# Minibinder replacements at a basic nitroreductase surface

The site on this putative NAD(P)H nitroreductase from Micrococcales is rich in lysine and arginine, with serine-bearing loops and an aromatic patch among them. A binder has to accommodate long, flexible, positively charged side chains and compensate polar groups for the water it displaces. All structures and binding outcomes here are computed predictions, with no measured affinities behind them.

Target sequence: MPRHRAGGTADPSGPGAPAPGGAVLEALRGRRSRSSVGDAAPTHEELVPLVAAASRLADHGGLRPWRVVEIRGGARDRLGAAMDEAAGDPGSGKHRKKTHRASLLVAVVACRTPSRKVPDWEQEAVAAGVAHALTLLLEEQGWGVFWRTGSLTRSDAVRRMHGLGDGEDLLGWLYVGDVAADDKGPRSPVDGERMITVLD

Starting binder, 75 residues: GLSEREKRRLARRLRELARRILANPNNPDPADEAELRRIARRLEAAGVLPEDVLLPMYNGEDGAVLDYIDDIIDE

Predicted starting complex, target first:
């Protein structure tokens, strides 16, 4: 199943360059943050199966140490107000434009469970993995995605707006919307050799 | 009130400071950070969101760059 490829090219038999055209490889090579999106967004019903697919990430203990918060409509105003308060400028309205840049914001939340066997850092790694997996899944469906974070994620006002409890932390928001006609020229890749240390 | 010419001048300066800070993120000049915050506050008081000035500098770049600058602006 995973070795079927369009175009009929045989798999390489040994080490060397990756096989051309694999769906995951192409999704990563083509990934681009889209700072400007239109007003369309996936519906709740379209989002649900993508979130379910993201649950397939490796997850020590099967803890599912994450959840998402779907933010639409007037909830974006409440987020902007929470950001204004967090920035020391309550009622200013200055963050409303930021939270209205997309009609859908998907907050990614790390939800840690105390565990003698699964440390907090492993649980946060799974939650960060969900943000990356959802980005790729949304882009595969044709949506533009822009992941925002920042120090306001740690503020009391923004945490309260998201209903965060003990052991929960925001990893930021995926801003999601439609993109205009797209010139998908790939970025130059990083030199993978420089990212590898070999131990013999 | 700021005139439109003054707003454009401040916007150009904000972008220049952001570029300088991002060119040396391990050791940004504190004077550049202070000036960036001051200009951002002036633009905000005139109804210009600093993010709106900076967003067009991105050509598909990740939002973490904006988040870093926003953290400086916010303190």
């Amino acid at each position: 199943m995973p070795r079927h490829r369009a175009g009929g090219t045989a798999d390489p038999s040994g080490p060397g360059a990756p096989a051309p055209g694999g769906a995951v490889l192409e999704a990563l090579r083509g990934r681009r943050s889209r700072s400007s999106v239109g007003d369309a967004a996936p519906t709740h019903e379209e989002l649900v199966p993508l979130v379910a697919a993201a649950s397939r990430l490796a997850d020590h203990g099967g803890l599912r140490p994450w959840r998402v918060v779907e933010i639409r409509g007037g909830a974006r105003d409440r987020l902007g107000a929470a950001m204004d308060e967090a920035a020391g400028d309550p009622g200013s309205g200055k963050h409303r434009k930021k939270t209205h840049r997309a009609s859908l914001l998907v907050a990614v939340v790390a939800c840690r469970t105390p565990s003698r066997k699964v440390p907090d850092w492993e649980q946060e790694a799974v939650a960060a993995g969900v943000a990356h997996a959802l980005t790729l899944l949304l882009e595969e469906q044709g949506w533009g995605v822009f992941w925002r974070t920042g120090s306001l994620t740690r503020s009391d006002a923004v945490r309260r707006m998201h209903g965060l409890g003990d052991g929960e932390d925001l990893l930021g928001w995926l801003y999601v919307g439609d993109v205009a006609a797209d010139d998908k020229g790939p970025r130059s890749p990083v030199d993978g050799e420089r990212m590898i240390t070999v131990l013999d | 009130g700021l005139s439109e010419r003054e707003k454009r001048r401040l916007a150009r300066r904000l972008r220049e400071l952001a570029r300088r800070i991002l060119a040396n993120p391990n050791n940004p000049d504190p004077a550049d950070e202070a000036e960036l915050r001051r200009i951002a506050r002036r633009l905000e008081a005139a109804g210009v969101l600093p993010e709106d000035v900076l967003l067009p500098m991105y050509n598909g770049e990740d939002g973490a760059v904006l988040d870093y600058i926003d953290d400086i602006i916010d303190e």

In the starting model, binder Glu44, Glu51, Asp52 and Asp70 form salt bridges within a basic cluster made of target Lys94, Lys97, Lys98, Arg101 and Arg148. Binder Leu55 and Leu66 rest against target Phe146, while Asp67 and Asp71, on the binder's fourth helix, meet the target stretch from Arg148 to Ser151.

Each trial makes its replacements in the working design, meaning the best design so far, and is compared with it.

## Trial 1: Gly47Tyr and Tyr58Asn

With Gly47Tyr and Tyr58Asn, the design is expected to be a much weaker binder. Binder Gly47 lies in a loop without a stable target contact, and Tyr58, in helix 3, only grazes target Ser35. The variant cannot be placed reliably on the target, and these sparse contacts do not explain why. Losing a flexible glycine or an aromatic ring might disturb the binder's own shape. Neither replacement is kept.

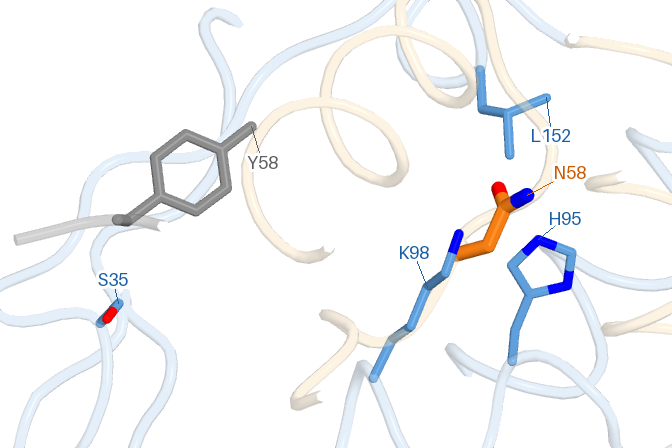
Tyr58Asn, overlaid on the earlier design's pose, with the old side chain gray, the new one orange, and target Ser35, His95, Lys98 and Leu152 blue. Only one of the repeated predictions is pictured each time, with dashes for its possible hydrogen bonds; the text counts only contacts that most of the models share.

## Trial 2: Leu49Gln and Asp74Val

Leu49Gln and Asp74Val together are expected to hurt. The binder's loop residue Leu49 lies against target Lys97 and Lys98, while Asp74 in helix 4 brushes target Lys94 and Leu152. The variant's binding position is uncertain. Glutamine may give up nonpolar contact with the lysine stems without supplying a complementary charge, and valine removes an acid near a basic surface. Both are dropped.

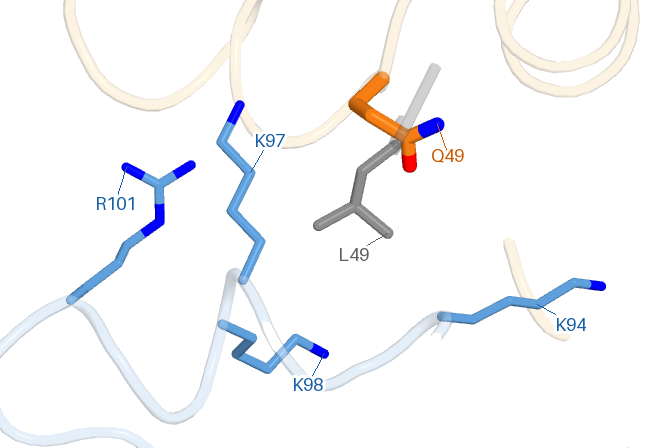
Leu49Gln beside target Lys94, Lys97, Lys98 and Arg101.

## Trial 3: Gly60Gln and Asp71Thr

Gly60Gln with Asp71Thr is expected to hurt badly. The backbone of binder Gly60, in a loop, hydrogen-bonds to target Arg187. Binder Asp71, in helix 4, hydrogen-bonds to both the backbone and side chain of target Ser151. No dependable complex emerges for the variant. Threonine is probably a poor substitute for that carboxylate, and glutamine may restrict the loop. The working design is unchanged.

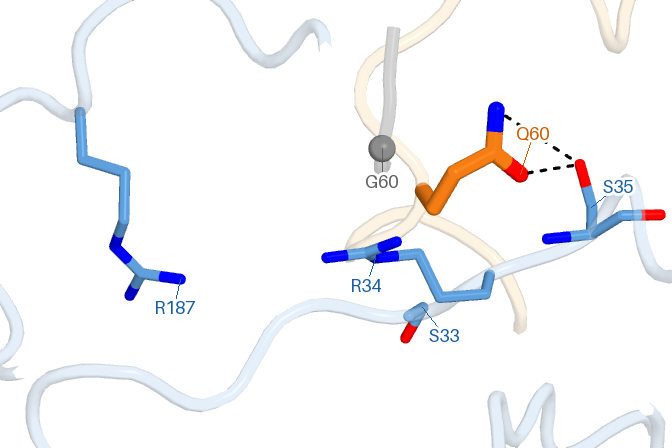
Gly60Gln with target Ser33, Arg34, Ser35 and Arg187.

## Trial 4: Asp71Pro and Asp74Asn

The variant carrying Asp71Pro and Asp74Asn is expected to be a far weaker binder. Proline cannot reproduce the hydrogen bonds of binder Asp71 with target Ser151, and it may distort helix 4. Asparagine removes a further negative charge at the edge of the interface. These are inferences from the old contacts, since the new arrangement is unresolved. The pair is discarded.

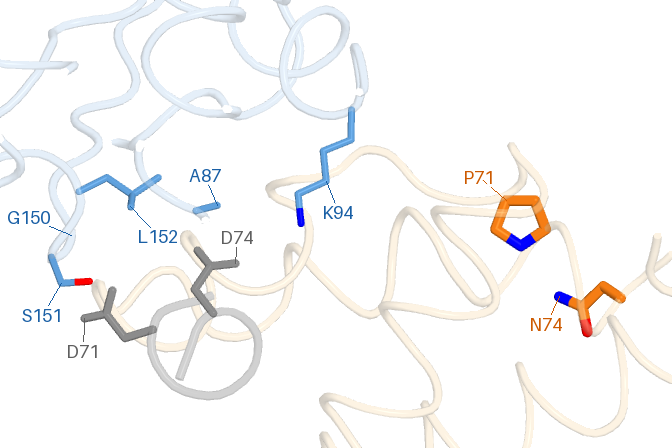
Asp71Pro and Asp74Asn, overlaid on the earlier design's pose, near target Ala87, Lys94, Gly150, Ser151 and Leu152.

## Trial 5: Glu51Gln and Glu61Ala

Glu51Gln plus Glu61Ala is expected to give a weaker binder. From helix 3, binder Glu51 forms salt bridges with target Lys98, Arg101 and Arg148, and the binder's loop residue Glu61 pairs with target Arg187. The variant has no trustworthy placement. Glutamine keeps glutamate's reach, but neither new side chain is charged, so lost electrostatic attraction is a plausible cause. Both glutamates stay.

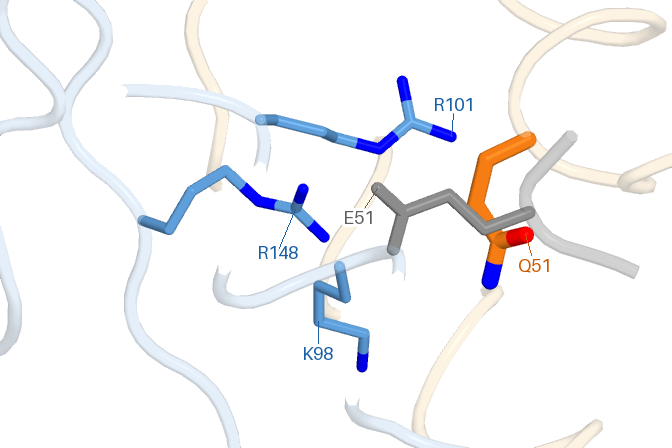
Glu51Gln among target Lys98, Arg101 and Arg148.

## Trial 6: Asp52Ala and Asp67Pro

Combining Asp52Ala and Asp67Pro is expected to hurt severely. Binder Asp52, in helix 3, pairs with target Lys97 and Arg101. Binder Asp67, in helix 4, lies along target Arg148 to Gly150, forming a salt bridge with the arginine and hydrogen bonds with Thr149. The variant does not settle into a credible complex. Proline removes this polar anchor and may bend the helix, although its effect cannot be separated from alanine's. The starting sequence remains the working design.

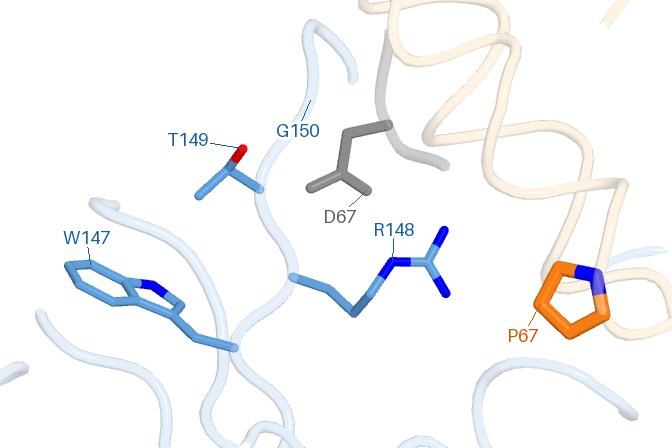
Asp67Pro, overlaid on the earlier design's pose, against target Trp147, Arg148, Thr149 and Gly150.

## Trial 7: Glu44Arg, Leu49Asp and Asp52Ser

With Glu44Arg, Leu49Asp and Asp52Ser, the design is expected to be a stronger binder. Binder Asp49 still touches target Lys97, as leucine does, and forms a salt bridge with target Arg101. Binder Ser52 gives up aspartate's salt bridges but hydrogen-bonds to the same arginine. In helix 2, binder Arg44 stays against target Lys94, exchanging a salt bridge for a seemingly unfavorable meeting of like charges.

Elsewhere, the backbones of binder Leu55 and Asn59 gain hydrogen bonds to target Ser35, as does that of binder Glu61 to target Ser33. Moving the acid from position 52 to 49 may let the binder sit better against this serine loop, but no replacement is tested alone. All three enter the working design.

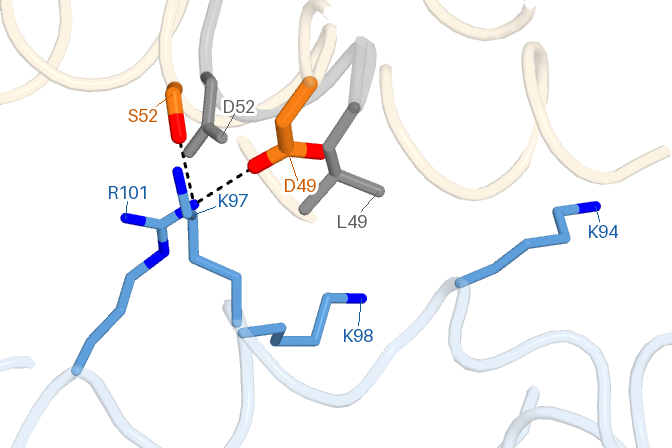
Leu49Asp and Asp52Ser facing target Lys94, Lys97, Lys98 and Arg101.

## Trial 8: Leu55Tyr and Gly60Ser

Leu55Tyr with Gly60Ser is expected to hurt. In helix 3, binder Tyr55 keeps leucine's packing against target Ser35 and Arg101 and also reaches Phe146. Binder Ser60, however, loses glycine's backbone hydrogen bonds with target Ser33 and Arg187. Binder Asp49 also parts from target Lys97 and Arg101, and the backbone of binder Asn59 from target Ser35. The larger side chains may push their neighbors out of position. Neither is retained.

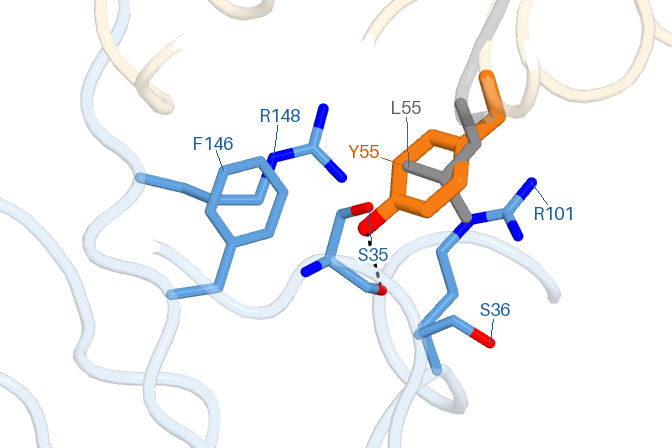
Leu55Tyr with target Ser35, Ser36, Arg101, Phe146 and Arg148.

## Trial 9: Leu55Gln and Asn59Leu

A much weaker binder is expected from Leu55Gln and Asn59Leu. In the working design, Leu55 supplies nonpolar packing, while the loop residue Asn59 hydrogen-bonds with target Ser35 and Asp183. The replacements reverse those characters, putting an amide at the packing position and a hydrocarbon at the polar one. That mismatch may be why no reliable binding geometry is found. The working design stands.

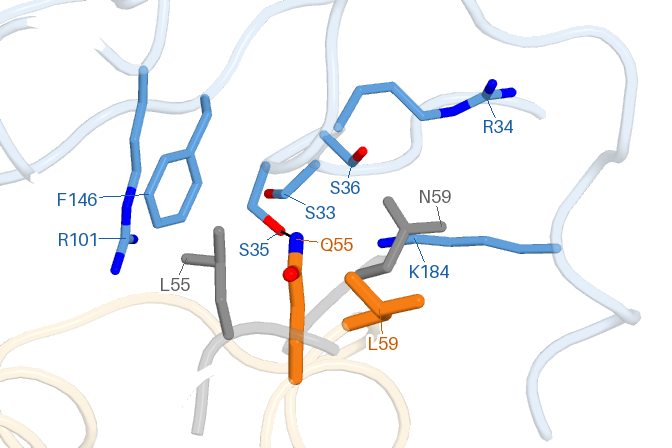
Leu55Gln and Asn59Leu near target Ser33 to Ser36, Arg101, Phe146 and Lys184.

## Trial 10: Pro25Met and Tyr58Phe

Pro25Met and Tyr58Phe are together expected to help. Binder position 25 lies in a loop and makes no lasting target contact with either side chain. Binder Phe58, like the tyrosine it replaces, only skims target Ser35 and Phe146. The contacts therefore do not explain the gain, though a ring without a hydroxyl could be easier to bury. Both replacements are carried forward.

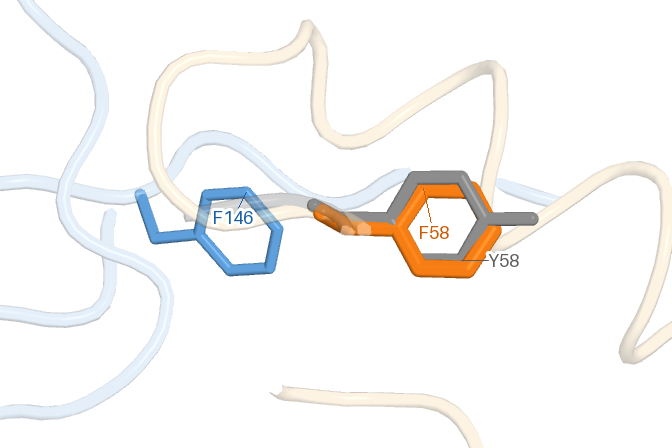
Tyr58Phe next to target Phe146.

## Trial 11: Glu51Asp and Asp71Glu

Glu51Asp with Asp71Glu is expected to hurt greatly. The shorter binder Asp51 keeps the salt bridges to target Arg101 and Arg148 but no longer lies against Lys98. The longer binder Glu71 still hydrogen-bonds to target Ser151 but loses close packing there and at Gly150.

Binder Leu55 gains contact with target Phe146, yet binder Asp67 loses a hydrogen bond to target Thr149. Binder Asp74 also leaves target Ala87 and His95, its partners in the working design. Because charge is conserved, side-chain length appears to matter at one or both positions. The swap is not adopted.

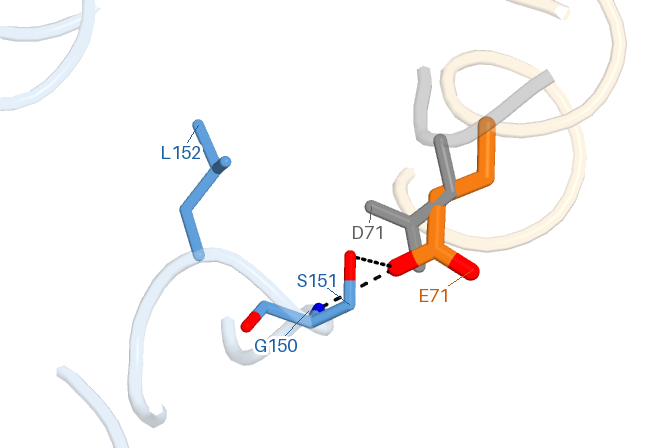
Asp71Glu beside target Gly150, Ser151 and Leu152.

## Trial 12: Glu51Tyr, Phe58Tyr and Asp71Thr

The design with Glu51Tyr, Phe58Tyr and Asp71Thr is expected to be a far weaker binder. Binder Tyr51 touches target His95 and Lys98 and hydrogen-bonds to His95 and, through its backbone, Arg101, but glutamate's salt bridges are gone. Binder Thr71 hardly reaches target Ser151, and Tyr58 loses the faint contact with target Phe146. Binder Asp74 trades packing against target Ala87 for a backbone hydrogen bond to target Lys94. The new contacts apparently cannot make up for those of the carboxylates, and all three replacements are dropped.

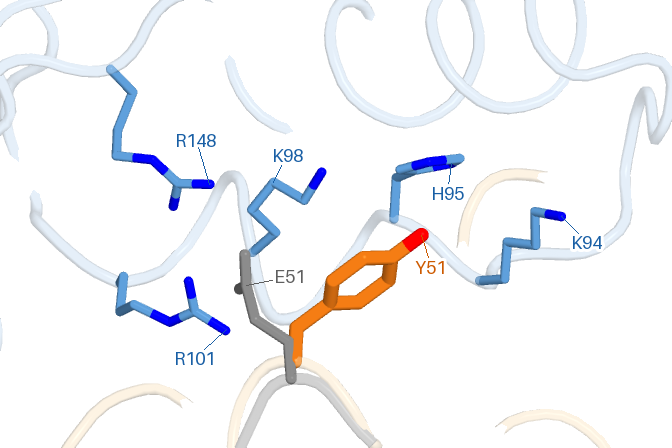
Glu51Tyr among target Lys94, His95, Lys98, Arg101 and Arg148.

## Trial 13: Asp62Ser and Val65Gly

Asp62Ser plus Val65Gly is expected to produce a stronger binder. The binder's loop residue Asp62 has a salt bridge to target Arg31, whereas Ser62 only brushes target Phe146. Binder position 65, in helix 4, has no persistent target contact before or after. The contacts leave the improvement unexplained, although smaller residues might ease the turn into the helix. Both join the working design.

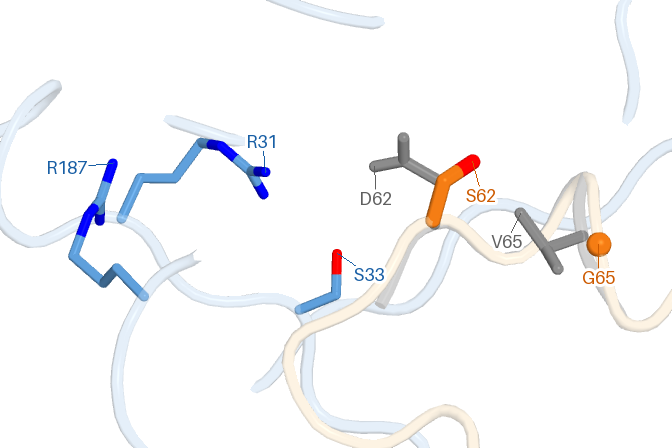
Asp62Ser and Val65Gly with target Arg31, Ser33 and Arg187.

## Trial 14: Pro56Ala and Asn59Lys

Pro56Ala and Asn59Lys are expected to hurt. In helix 3, binder Ala56 loses proline's light touch on target Ser35. Binder Lys59 exchanges asparagine's hydrogen bonds with that serine for glancing contacts, including target Asp182 and Asp183, without forming a salt bridge. Binder Leu55 and Glu61 also release target Ser35 and Ser33, respectively, suggesting that the whole segment slips. Neither replacement is kept.

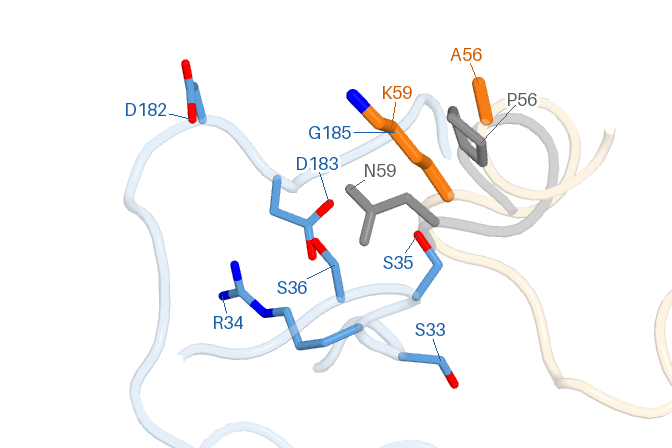
Pro56Ala and Asn59Lys near target Ser33 to Ser36, Asp182, Asp183 and Gly185.

## Trial 15: Ser62Arg, Gly63Arg and Asp71Ser

With Ser62Arg, Gly63Arg and Asp71Ser, the design is expected to be a much weaker binder. Binder Ser62 grazes target Phe146, and Gly63, in helix 4, lightly meets target Phe146 to Arg148. The variant cannot be positioned with confidence. Arginines here would bring bulk and positive charge near target Arg148, while serine at binder position 71 removes the carboxylate that holds target Ser151. Either could contribute, and the working design is unchanged.

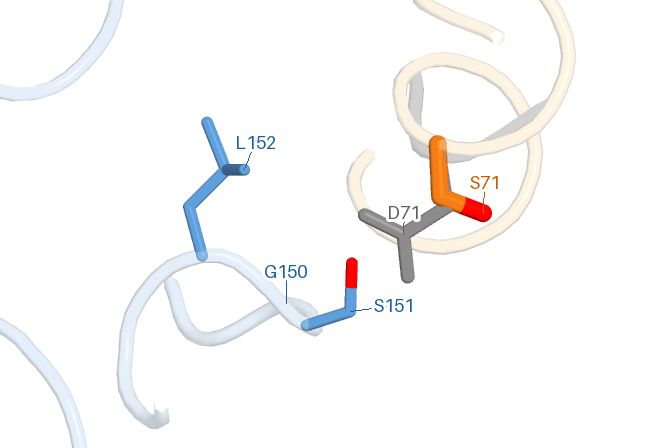
Asp71Ser, overlaid on the earlier design's pose, by target Gly150, Ser151 and Leu152.

## The resulting design

The best design overall comes from trial 13 and carries Pro25Met, Glu44Arg, Leu49Asp, Asp52Ser, Tyr58Phe, Asp62Ser and Val65Gly. It is expected to be a much stronger binder than the start, and its interface is predicted with confidence.

Final sequence: GLSEREKRRLARRLRELARRILANMNNPDPADEAELRRIARRLRAAGVDPESVLLPMFNGESGAGLDYIDDIIDE

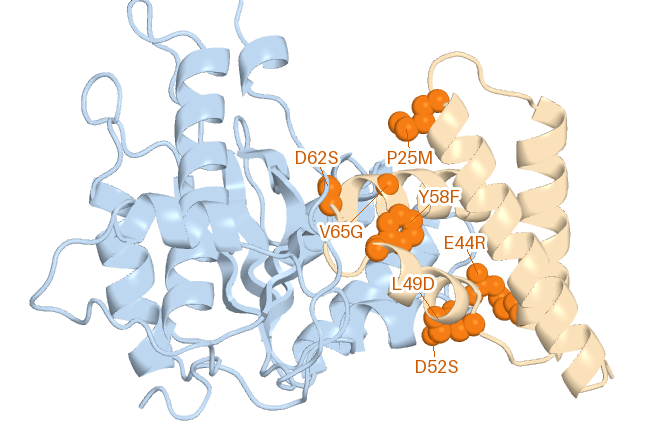
The whole final complex, with the target pale blue, the binder pale orange and side chains that differ from the start as orange spheres.

## What this target wants from a binder

The predictions favor precisely placed acids over sheer negative charge, since the final binder is less acidic than the start. Binder Asp49, Glu51 and Asp70 engage the cluster of target Lys98, Arg101 and Arg148, supported by a small polar Ser52. Along helix 4, binder Asp67, Asp71 and Asp74 hydrogen-bond to target Thr149, Ser151 and His95, respectively.

Nonpolar side chains suit the middle of the interface, where binder Phe58 and Leu66 cover target Phe146 and binder Leu55 rests against target Ser35 and Arg101. Beside them, the models favor asparagine at binder position 59 and glycine at 60, in a loop whose backbone hydrogen-bonds to target Ser33 and Ser35.

Every variant that alters binder Glu51 or Asp71 is predicted to bind more weakly, even when charge is preserved. The predictions also argue against proline in helix 4, arginines at binder positions 62 and 63, tyrosine or glutamine at 55, and larger side chains at 59 and 60. Because replacements always come in groups, these preferences are inferred from combinations, and none is established for a single residue.